# Exploring a nanobody interface with a DUF6883 protein

The target is a DUF6883 domain-containing protein from a Solirubrobacterales bacterium.

Target sequence: MAWPPKIGELLPRAEDAYGVHEKLAGYSLNLDHPGPGKKAEGFARVLAITAEDLAHVAEVLLRGIRTTSVSRVRSAGQYGFHCEVIVPVRGLRDRADRVASVLTAWQIRHDGDPPRLITAYIVSRVE

Starting nanobody sequence: QVQLVESGGGLVQAGGSLRLSCAASGSTSNIFRVGWYRQAPGKQRELVAVIINGRLAGYADSVEGRSTISSDNAKNTVYLQLSSLKPEDTAVYYCNAQVLRLDPDLTLENYWGQGTQVTVSS

Computed backbone of the complex, before any changes:
């Protein structure tokens, strides 16, 4: 496990990633959140994914980061590093024929710490 | 199946520039990620730059600020422009493409080119 994290490698301790249900419920899939409601609208519009699908989305993202390498790393000072992993995600129901790229951002504060989800949102359709 | 052909390598003096090309052919419609890797003698292969969906670029610290990855989707070609070249950039540069299978698991299949040598003289 390399420190600091590097692009092209898997997210350190991806199997121990946490904070996913909380962030999805509170922000990424929460249409009522006053600030970042746009993210939930994107999931609903593009992939037909809503807060009712939280457990499914969490599972898909957690599986995806185990097989998809880090594409960006930024230093976060005293908070360690922020790592981006872009995961392909299939839509549901009326959108099951769609795949979109979902950016997931993770914080790792210290060497050996598990990654914590900071945000997740759609950045593009894969088509 | 996807075939990748790298080009644009060669011998260049320190401080110079090169543009590497990765041309893809075959079943190219679902290329999700293209990465440029390099491997110097006695070293492990390392990712240099990556482009996802032809638009979202990422760079290793060693080349950030002096490299640009870009995509020409019409030609199925990804470019890596390297400038301010240093002897430490001497390596074989490989193109990697991850092709998204539209199966239930969204499997990513890896394809590699044969590599192109870049040699930077002092």
């Amino acid at each position: 496990m390399a420190w600091p994290p590097k692009i092209g490698e898997l997210l350190p301790r991806a199997e121990d990633a946490y904070g996913v249900h909380e962030k999805l419920a509170g922000y990424s899939l929460n249409l009522d959140h006053p600030g970042p409601g746009k993210k939930a609208e994107g999931f609903a519009r593009v992939l037909a994914i809503t807060a009712e699908d939280l457990a499914h989305v969490a599972e898909v993202l957690l599986r995806g980061i185990r097989t998809t390498s880090v594409s960006r790393v930024r230093s976060a000072g005293q908070y360690g590093f922020h790592c981006e992993v872009i995961v392909p995600v299939r839509g549901l129901r009326d959108r099951a024929d769609r795949v979109a790229s979902v950016l997931t951002a993770w914080q790792i504060r210290h060497d050996g710490d598990p990654p914590r989800l900071i945000t997740a949102y759609i950045v593009s359709r894969v088509e | 199946q996807v075939q990748l052909v790298e080009s644009g390598g060669g011998l260049v003096q320190a401080g110079g520039s090169l543009r590497l090309s990765c041309a893809a052919s075959g079943s190219t419609s679902n290329i999700f990620r293209v990465g440029w890797y390099r491997q110097a003698p006695g070293k492990q292969r390392e990712l240099v730059a990556v482009i996802i969906n032809g638009r979202l670029a990422g760079y290793a610290d060693s080349v950030e600020g002096r490299s640009t990855i870009s995509s020409d989707n019409a030609k199925n070609t990804v470019y890596l422009q390297l400038s301010s070249l240093k002897p430490e950039d001497t390596a074989v540069y490989y193109c990697n493409a991850q092709v998204l299978r539209l199966d239930p698991d969204l499997t990513l299949e890896n394809y590699w080119g044969q590599g192109t040598q870049v040699t930077v003289s002092s």

All structures and outcomes here are computed predictions of the binding interface, not measurements.

## Step 1: Arg33Phe, Arg55Trp, Leu106Asp

What happens when the binder gains aromatic rings in CDR1 and CDR2 and an acid in CDR3?

Result: A large predicted loss, with no reliable bound structure. Originally, Arg33 hydrogen-bonds to target Ser69, Arg55 grazes target Ser124, and Leu106 rests against target Pro88, Val89, Arg90 and Val99. Charge may suit that largely nonpolar patch poorly, but no change is isolated.

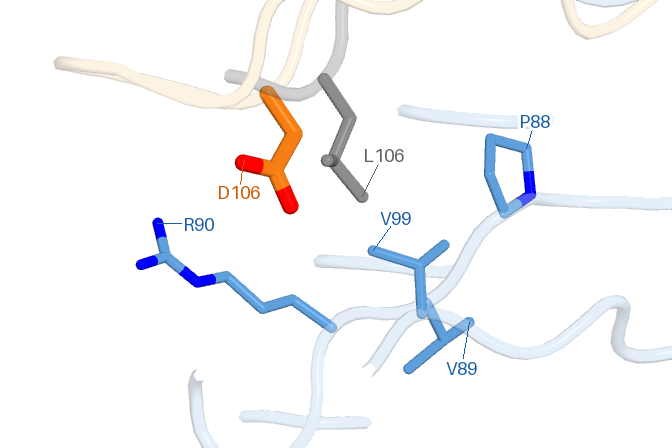
Leu106Asp, with the old side chain gray, the new one orange, and target Pro88, Val89, Arg90 and Val99 blue. Only one of the repeated predictions is pictured each time, with dashes for its possible hydrogen bonds; the discussion ignores those that don't recur across predictions.

## Step 2: Leu106Phe

How does an aromatic ring fare at binder position 106?

Result: It scores far below the baseline. Leucine's packing gives way to an uncertain placement of the binder, suggesting that shape matters here as well as hydrophobicity.

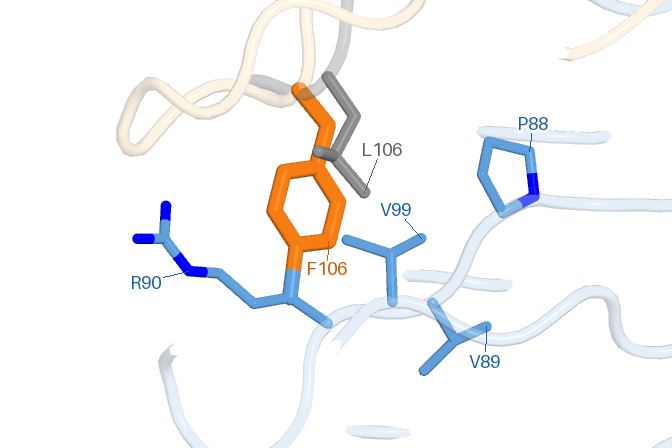
Leu106Phe beside target Pro88, Val89, Arg90 and Val99.

## Step 3: Leu56Met

What about a more flexible nonpolar residue in CDR2?

Result: The prediction is essentially unchanged, and leucine stays. Both residues lie against target Ile86 and Val123, so their similar size and greasiness apparently serve equally.

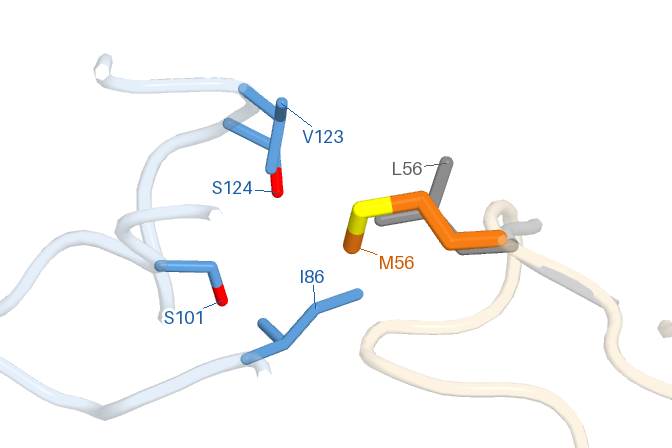
Leu56Met near target Ile86, Ser101, Val123 and Ser124.

## Step 4: Leu56Asp, Tyr59Val, Leu106Asp

What if two binder leucines become acids while a CDR2 tyrosine shrinks?

Result: The predicted effect is strongly negative, and no dependable complex emerges. Tyr59 only brushes target Ile7, whereas both leucines cover nonpolar target surface. Burying charge is a plausible cost, though the changes cannot be separated.

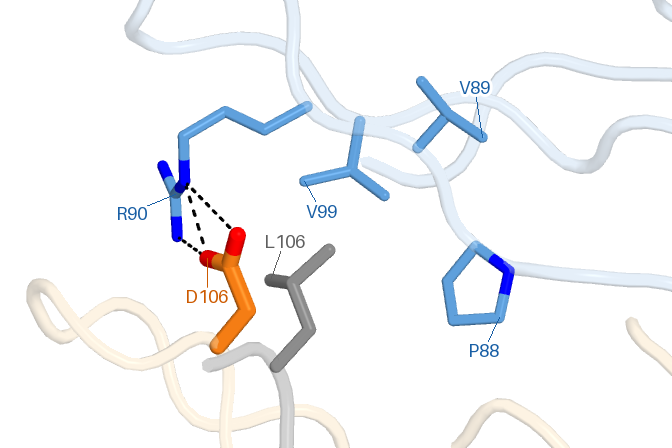
Leu106Asp with target Pro88, Val89, Arg90 and Val99.

## Step 5: Leu56Gly

What does removing this CDR2 side chain do?

Result: It is predicted to weaken binding. Packing against target Ile86 and Val123 disappears, as do binder Asn53's side-chain hydrogen bonds to target Ser101 and Ser124. Binder Arg55 gains a salt bridge with target Glu84 but approaches the like-charged target Arg72, which may offset it.

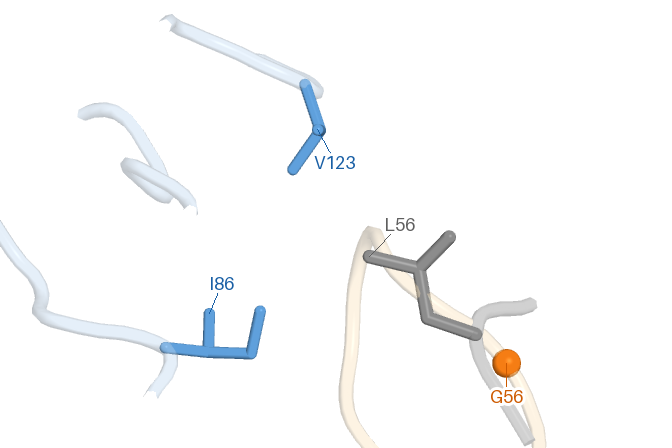
Leu56Gly beside target Ile86 and Val123.

## Step 6: Arg33Tyr, Asn53Asp, Arg55Asn

How does the binder respond when CDR1 and CDR2 become more negative?

Result: It scores far below the baseline. Asp53 keeps the hydrogen bonds to target Ser101 and Ser124 but loses one to the target's Arg125 backbone. Tyr33 lacks the bond to target Ser69, and Asn55 has no lasting contact. These losses may add up.

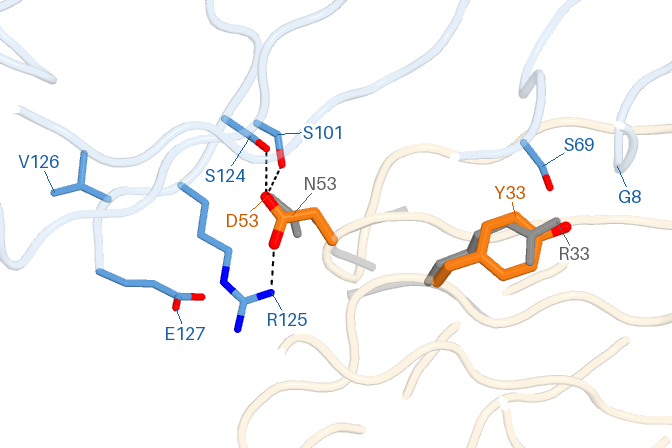
Asn53Asp and Arg33Tyr near target Ser69, Ser101, Ser124 and Arg125.

## Step 7: Ile52Leu, Gly58Asn, Tyr59Asp

What comes of three changes within CDR2?

Result: The design scores about level with the baseline and is not kept. Leu52 still meets target Ile86, and Asp59 still skims target Ile7. Asn58 adds a hydrogen bond to the target's Ser71 backbone, perhaps cancelled by losses elsewhere, including binder Val50's packing against that serine.

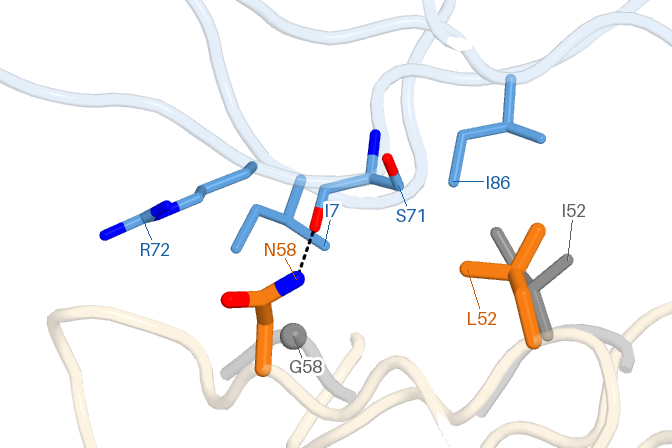
Gly58Asn and Ile52Leu with target Ile7, Ser71, Arg72 and Ile86.

## Step 8: Gly58Pro

What if this flexible CDR2 position becomes rigid?

Result: A predicted loss. Like glycine, proline hardly reaches the target, but binder Val50 leaves target Ser71, and binder Asn53 loses its bonds to target Ser124 and Arg125. Proline may distort the surrounding backbone.

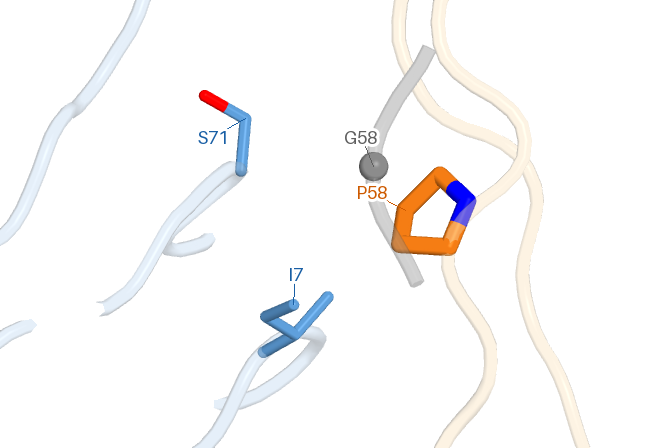
Gly58Pro near target Ile7 and Ser71.

## Step 9: Arg55Tyr

How does a neutral aromatic compare with arginine in CDR2?

Result: It scores above the baseline and is carried forward. Where arginine grazes target Ser124, tyrosine hydrogen-bonds to the target's Val123 backbone. Anchoring on this strand apparently outweighs losing binder Phe32's contact with target Val126 and binder Asn53's bond to target Arg125.

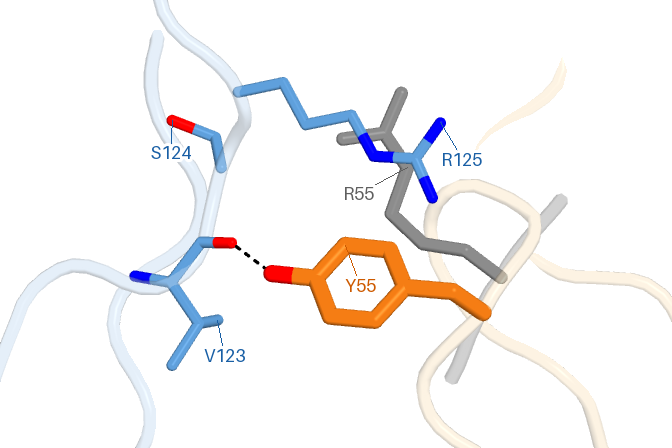
Arg55Tyr beside target Val123, Ser124 and Arg125.

## Step 10: Tyr55Val

And a small, branched residue in the same place?

Result: The predicted effect is negative. The bond to target Val123 vanishes with no stable replacement, probably because valine lacks tyrosine's reach and hydroxyl group.

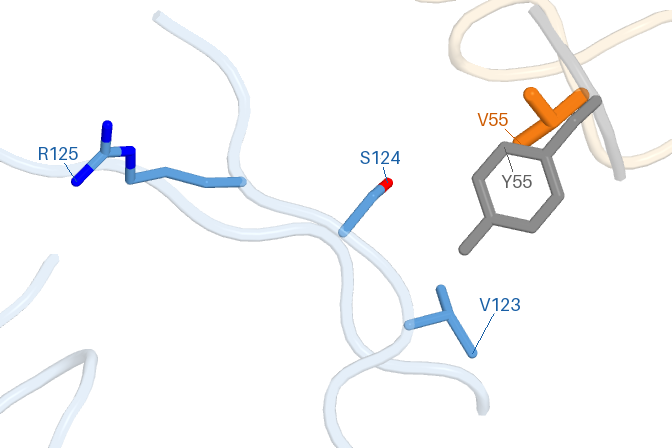
Tyr55Val beside target Val123, Ser124 and Arg125.

## Step 11: Gly58Asn

What does this CDR2 asparagine do alone?

Result: It is predicted to weaken binding. Unlike glycine, it hydrogen-bonds to the target's Ser71 backbone and presses against target Ser71 and Arg72. Yet binder Val50 again loses Ser71, and binder Leu100 loses target Val99. The new contacts may displace more useful ones.

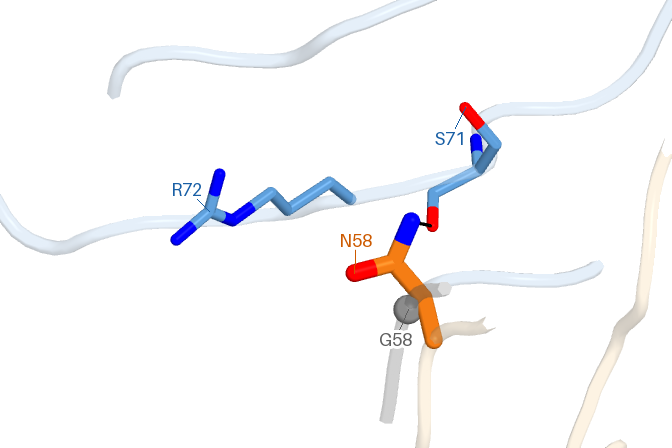
Gly58Asn with target Ser71 and Arg72.

## Step 12: Phe32Met, Val50Tyr, Tyr59Met

What if aromatic bulk is redistributed across CDR1 and CDR2?

Result: A large predicted loss, with no trustworthy bound arrangement. In the baseline, Phe32 covers target Ile86 and Pro88, Val50 meets target Ser71, and Tyr59 is peripheral. Removing the ring at 32 or crowding position 50 could each contribute.

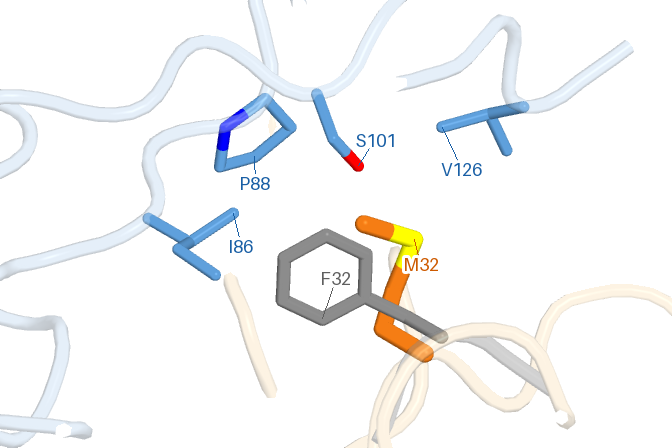
Phe32Met near target Ile86, Pro88, Ser101 and Val126.

## Step 13: Phe32Leu

How does leucine compare with this CDR1 ring?

Result: It scores below the baseline. Leu32 loses hold of target Ile86 and Pro88, and the binder shifts, gaining some hydrogen bonds but shedding packing against target Ile7 and Ser71. The broad ring probably helps seat the nanobody.

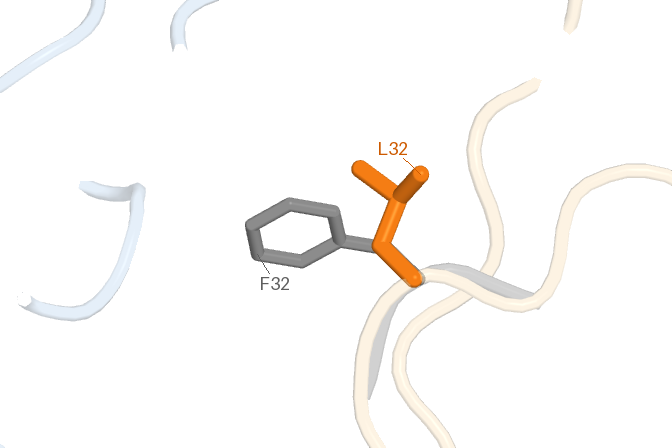
Phe32Leu, with the old binder overlaid on the new pose and no target residue close enough to draw.

## Step 14: Arg33His

What happens with a shorter, mostly neutral residue here in CDR1?

Result: Binding is predicted to weaken greatly, and the binder cannot be placed reliably. In this baseline Arg33 only brushes target Gly8 and Ser69, so its contacts do not explain the size of the loss.

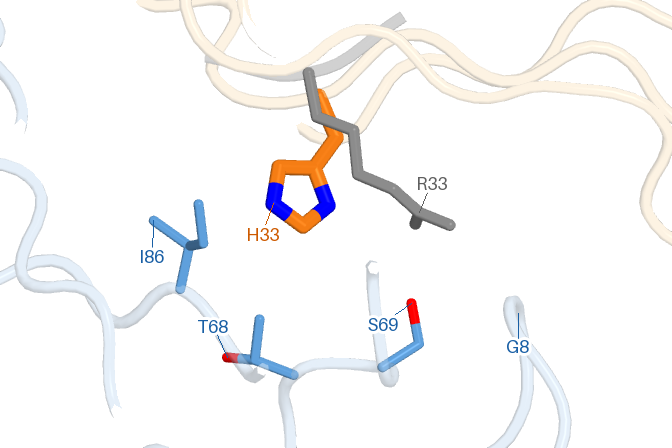
Arg33His near target Gly8, Thr68, Ser69 and Ile86.

## Step 15: Leu108Ile

What does moving a methyl branch in CDR3 do?

Result: The design scores far below the baseline. A faint contact with target Thr68 disappears, while binder Leu102 gains one with target Val99. Neither accounts for so large a drop.

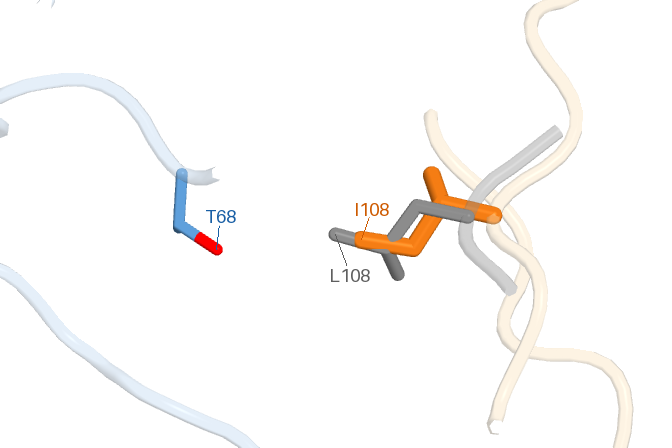
Leu108Ile beside target Thr68.

## Step 16: Leu106Ile

What about the same swap two residues earlier?

Result: A predicted gain, so Ile106 joins Tyr55 in the baseline. It still covers target Pro88, Val89, Arg90 and Val99. Binder Leu102 now rests against target Arg90 and Val99, and binder Pro104 takes over backbone hydrogen bonding to Arg90 from binder Leu102 and Asp103. Branching nearer the backbone may settle the loop more snugly.

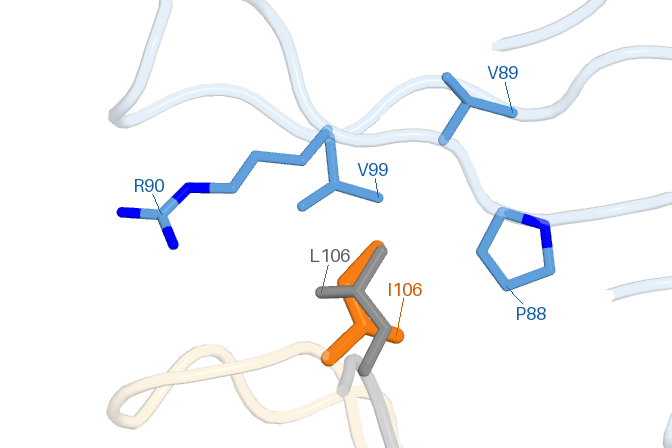
Leu106Ile with target Pro88, Val89, Arg90 and Val99.

## Step 17: Arg33Met

What if this CDR1 side chain stays long but loses its charge?

Result: The predicted effect is negative. Arginine's light touch on target Ser69 goes, methionine finds no stable partner, and binder Leu56 loses target Ile86. Here the nonpolar chain seems to offer nothing in return.

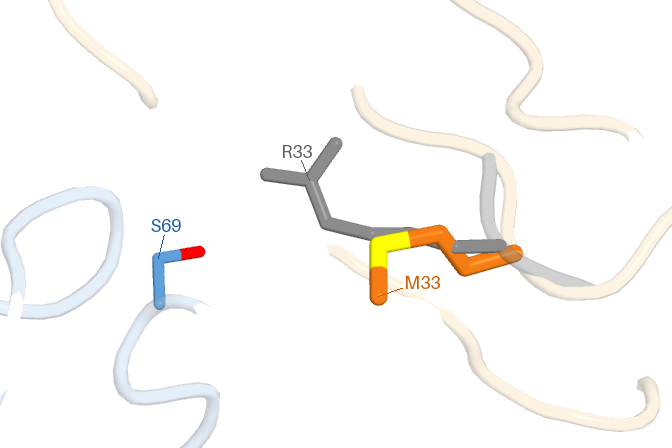
Arg33Met near target Ser69.

## Step 18: Asn30Gly, Arg33Met, Ile52Pro

What if that methionine comes with a CDR1 glycine and a CDR2 proline?

Result: The trio is predicted to strengthen binding and is kept. Met33 now reaches target Ile86, Pro52 retains isoleucine's contact there, and Gly30 grazes target Val126 where asparagine had no steady partner. Binder Tyr55 gains packing and a hydrogen bond with target Glu84, although binder Leu56 leaves target Ile86 and Val123. Since Met33 alone is a predicted loss, its companions may reshape the loops, but none earns individual credit.

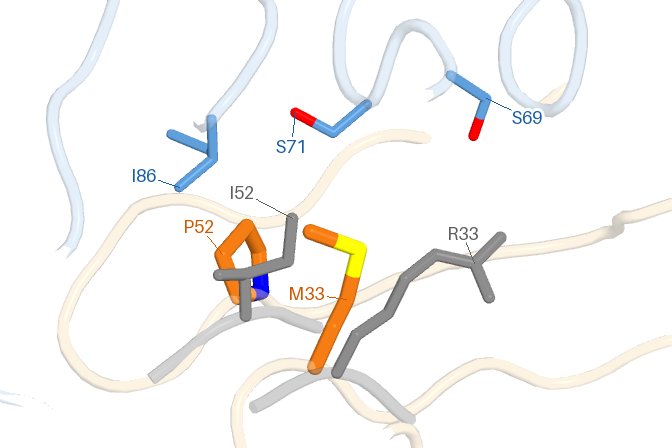
Ile52Pro and Arg33Met with target Ser69, Ser71 and Ile86.

## The resulting design

The best design carries Asn30Gly, Arg33Met, Ile52Pro, Arg55Tyr and Leu106Ile. It scores far above the start, with a confidently predicted interface.

Final sequence: QVQLVESGGGLVQAGGSLRLSCAASGSTSGIFMVGWYRQAPGKQRELVAVIPNGYLAGYADSVEGRSTISSDNAKNTVYLQLSSLKPEDTAVYYCNAQVLRLDPDITLENYWGQGTQVTVSS

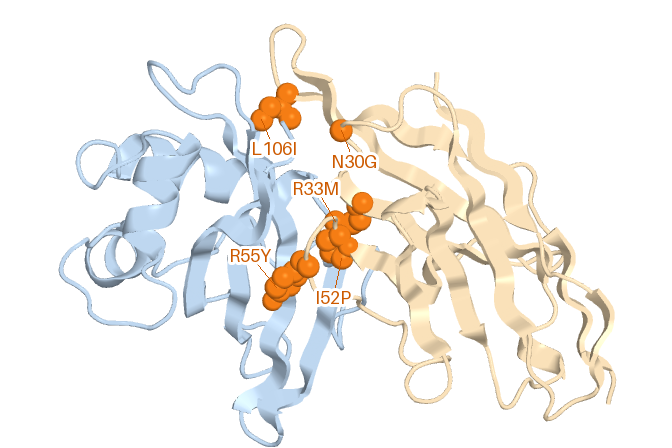
The final complex, with the target pale blue, the binder pale orange and the changed side chains as orange spheres.

## What this target wants

The predictions favor well-fitted nonpolar side chains across the target's strands. Binder position 32 prefers phenylalanine over target Ile86 and Pro88. Position 106 prefers a branched aliphatic residue, especially isoleucine, which joins binder Leu100 and Leu102 around target Pro88, Arg90 and Val99. Position 55 prefers tyrosine, which lies against target Ile86, Leu103 and Val123 while hydrogen-bonding to target Glu84.

In support, binder Val50 meets target Ser71, binder Asn53 bonds to target Ser124, and framework Leu47 and Ala60 cover target Ile7. Binder position 56 accepts leucine or methionine, while Met33 is favored only alongside Gly30 and Pro52.

The predictions disfavor shrinking binder positions 32, 55 or 56, phenylalanine at 106, isoleucine at 108, and lone changes at 33 or 58. Acids facing nonpolar patches also look risky, though they appear only in combinations. An added hydrogen bond does not guarantee a predicted gain, so weigh it against the packing it displaces.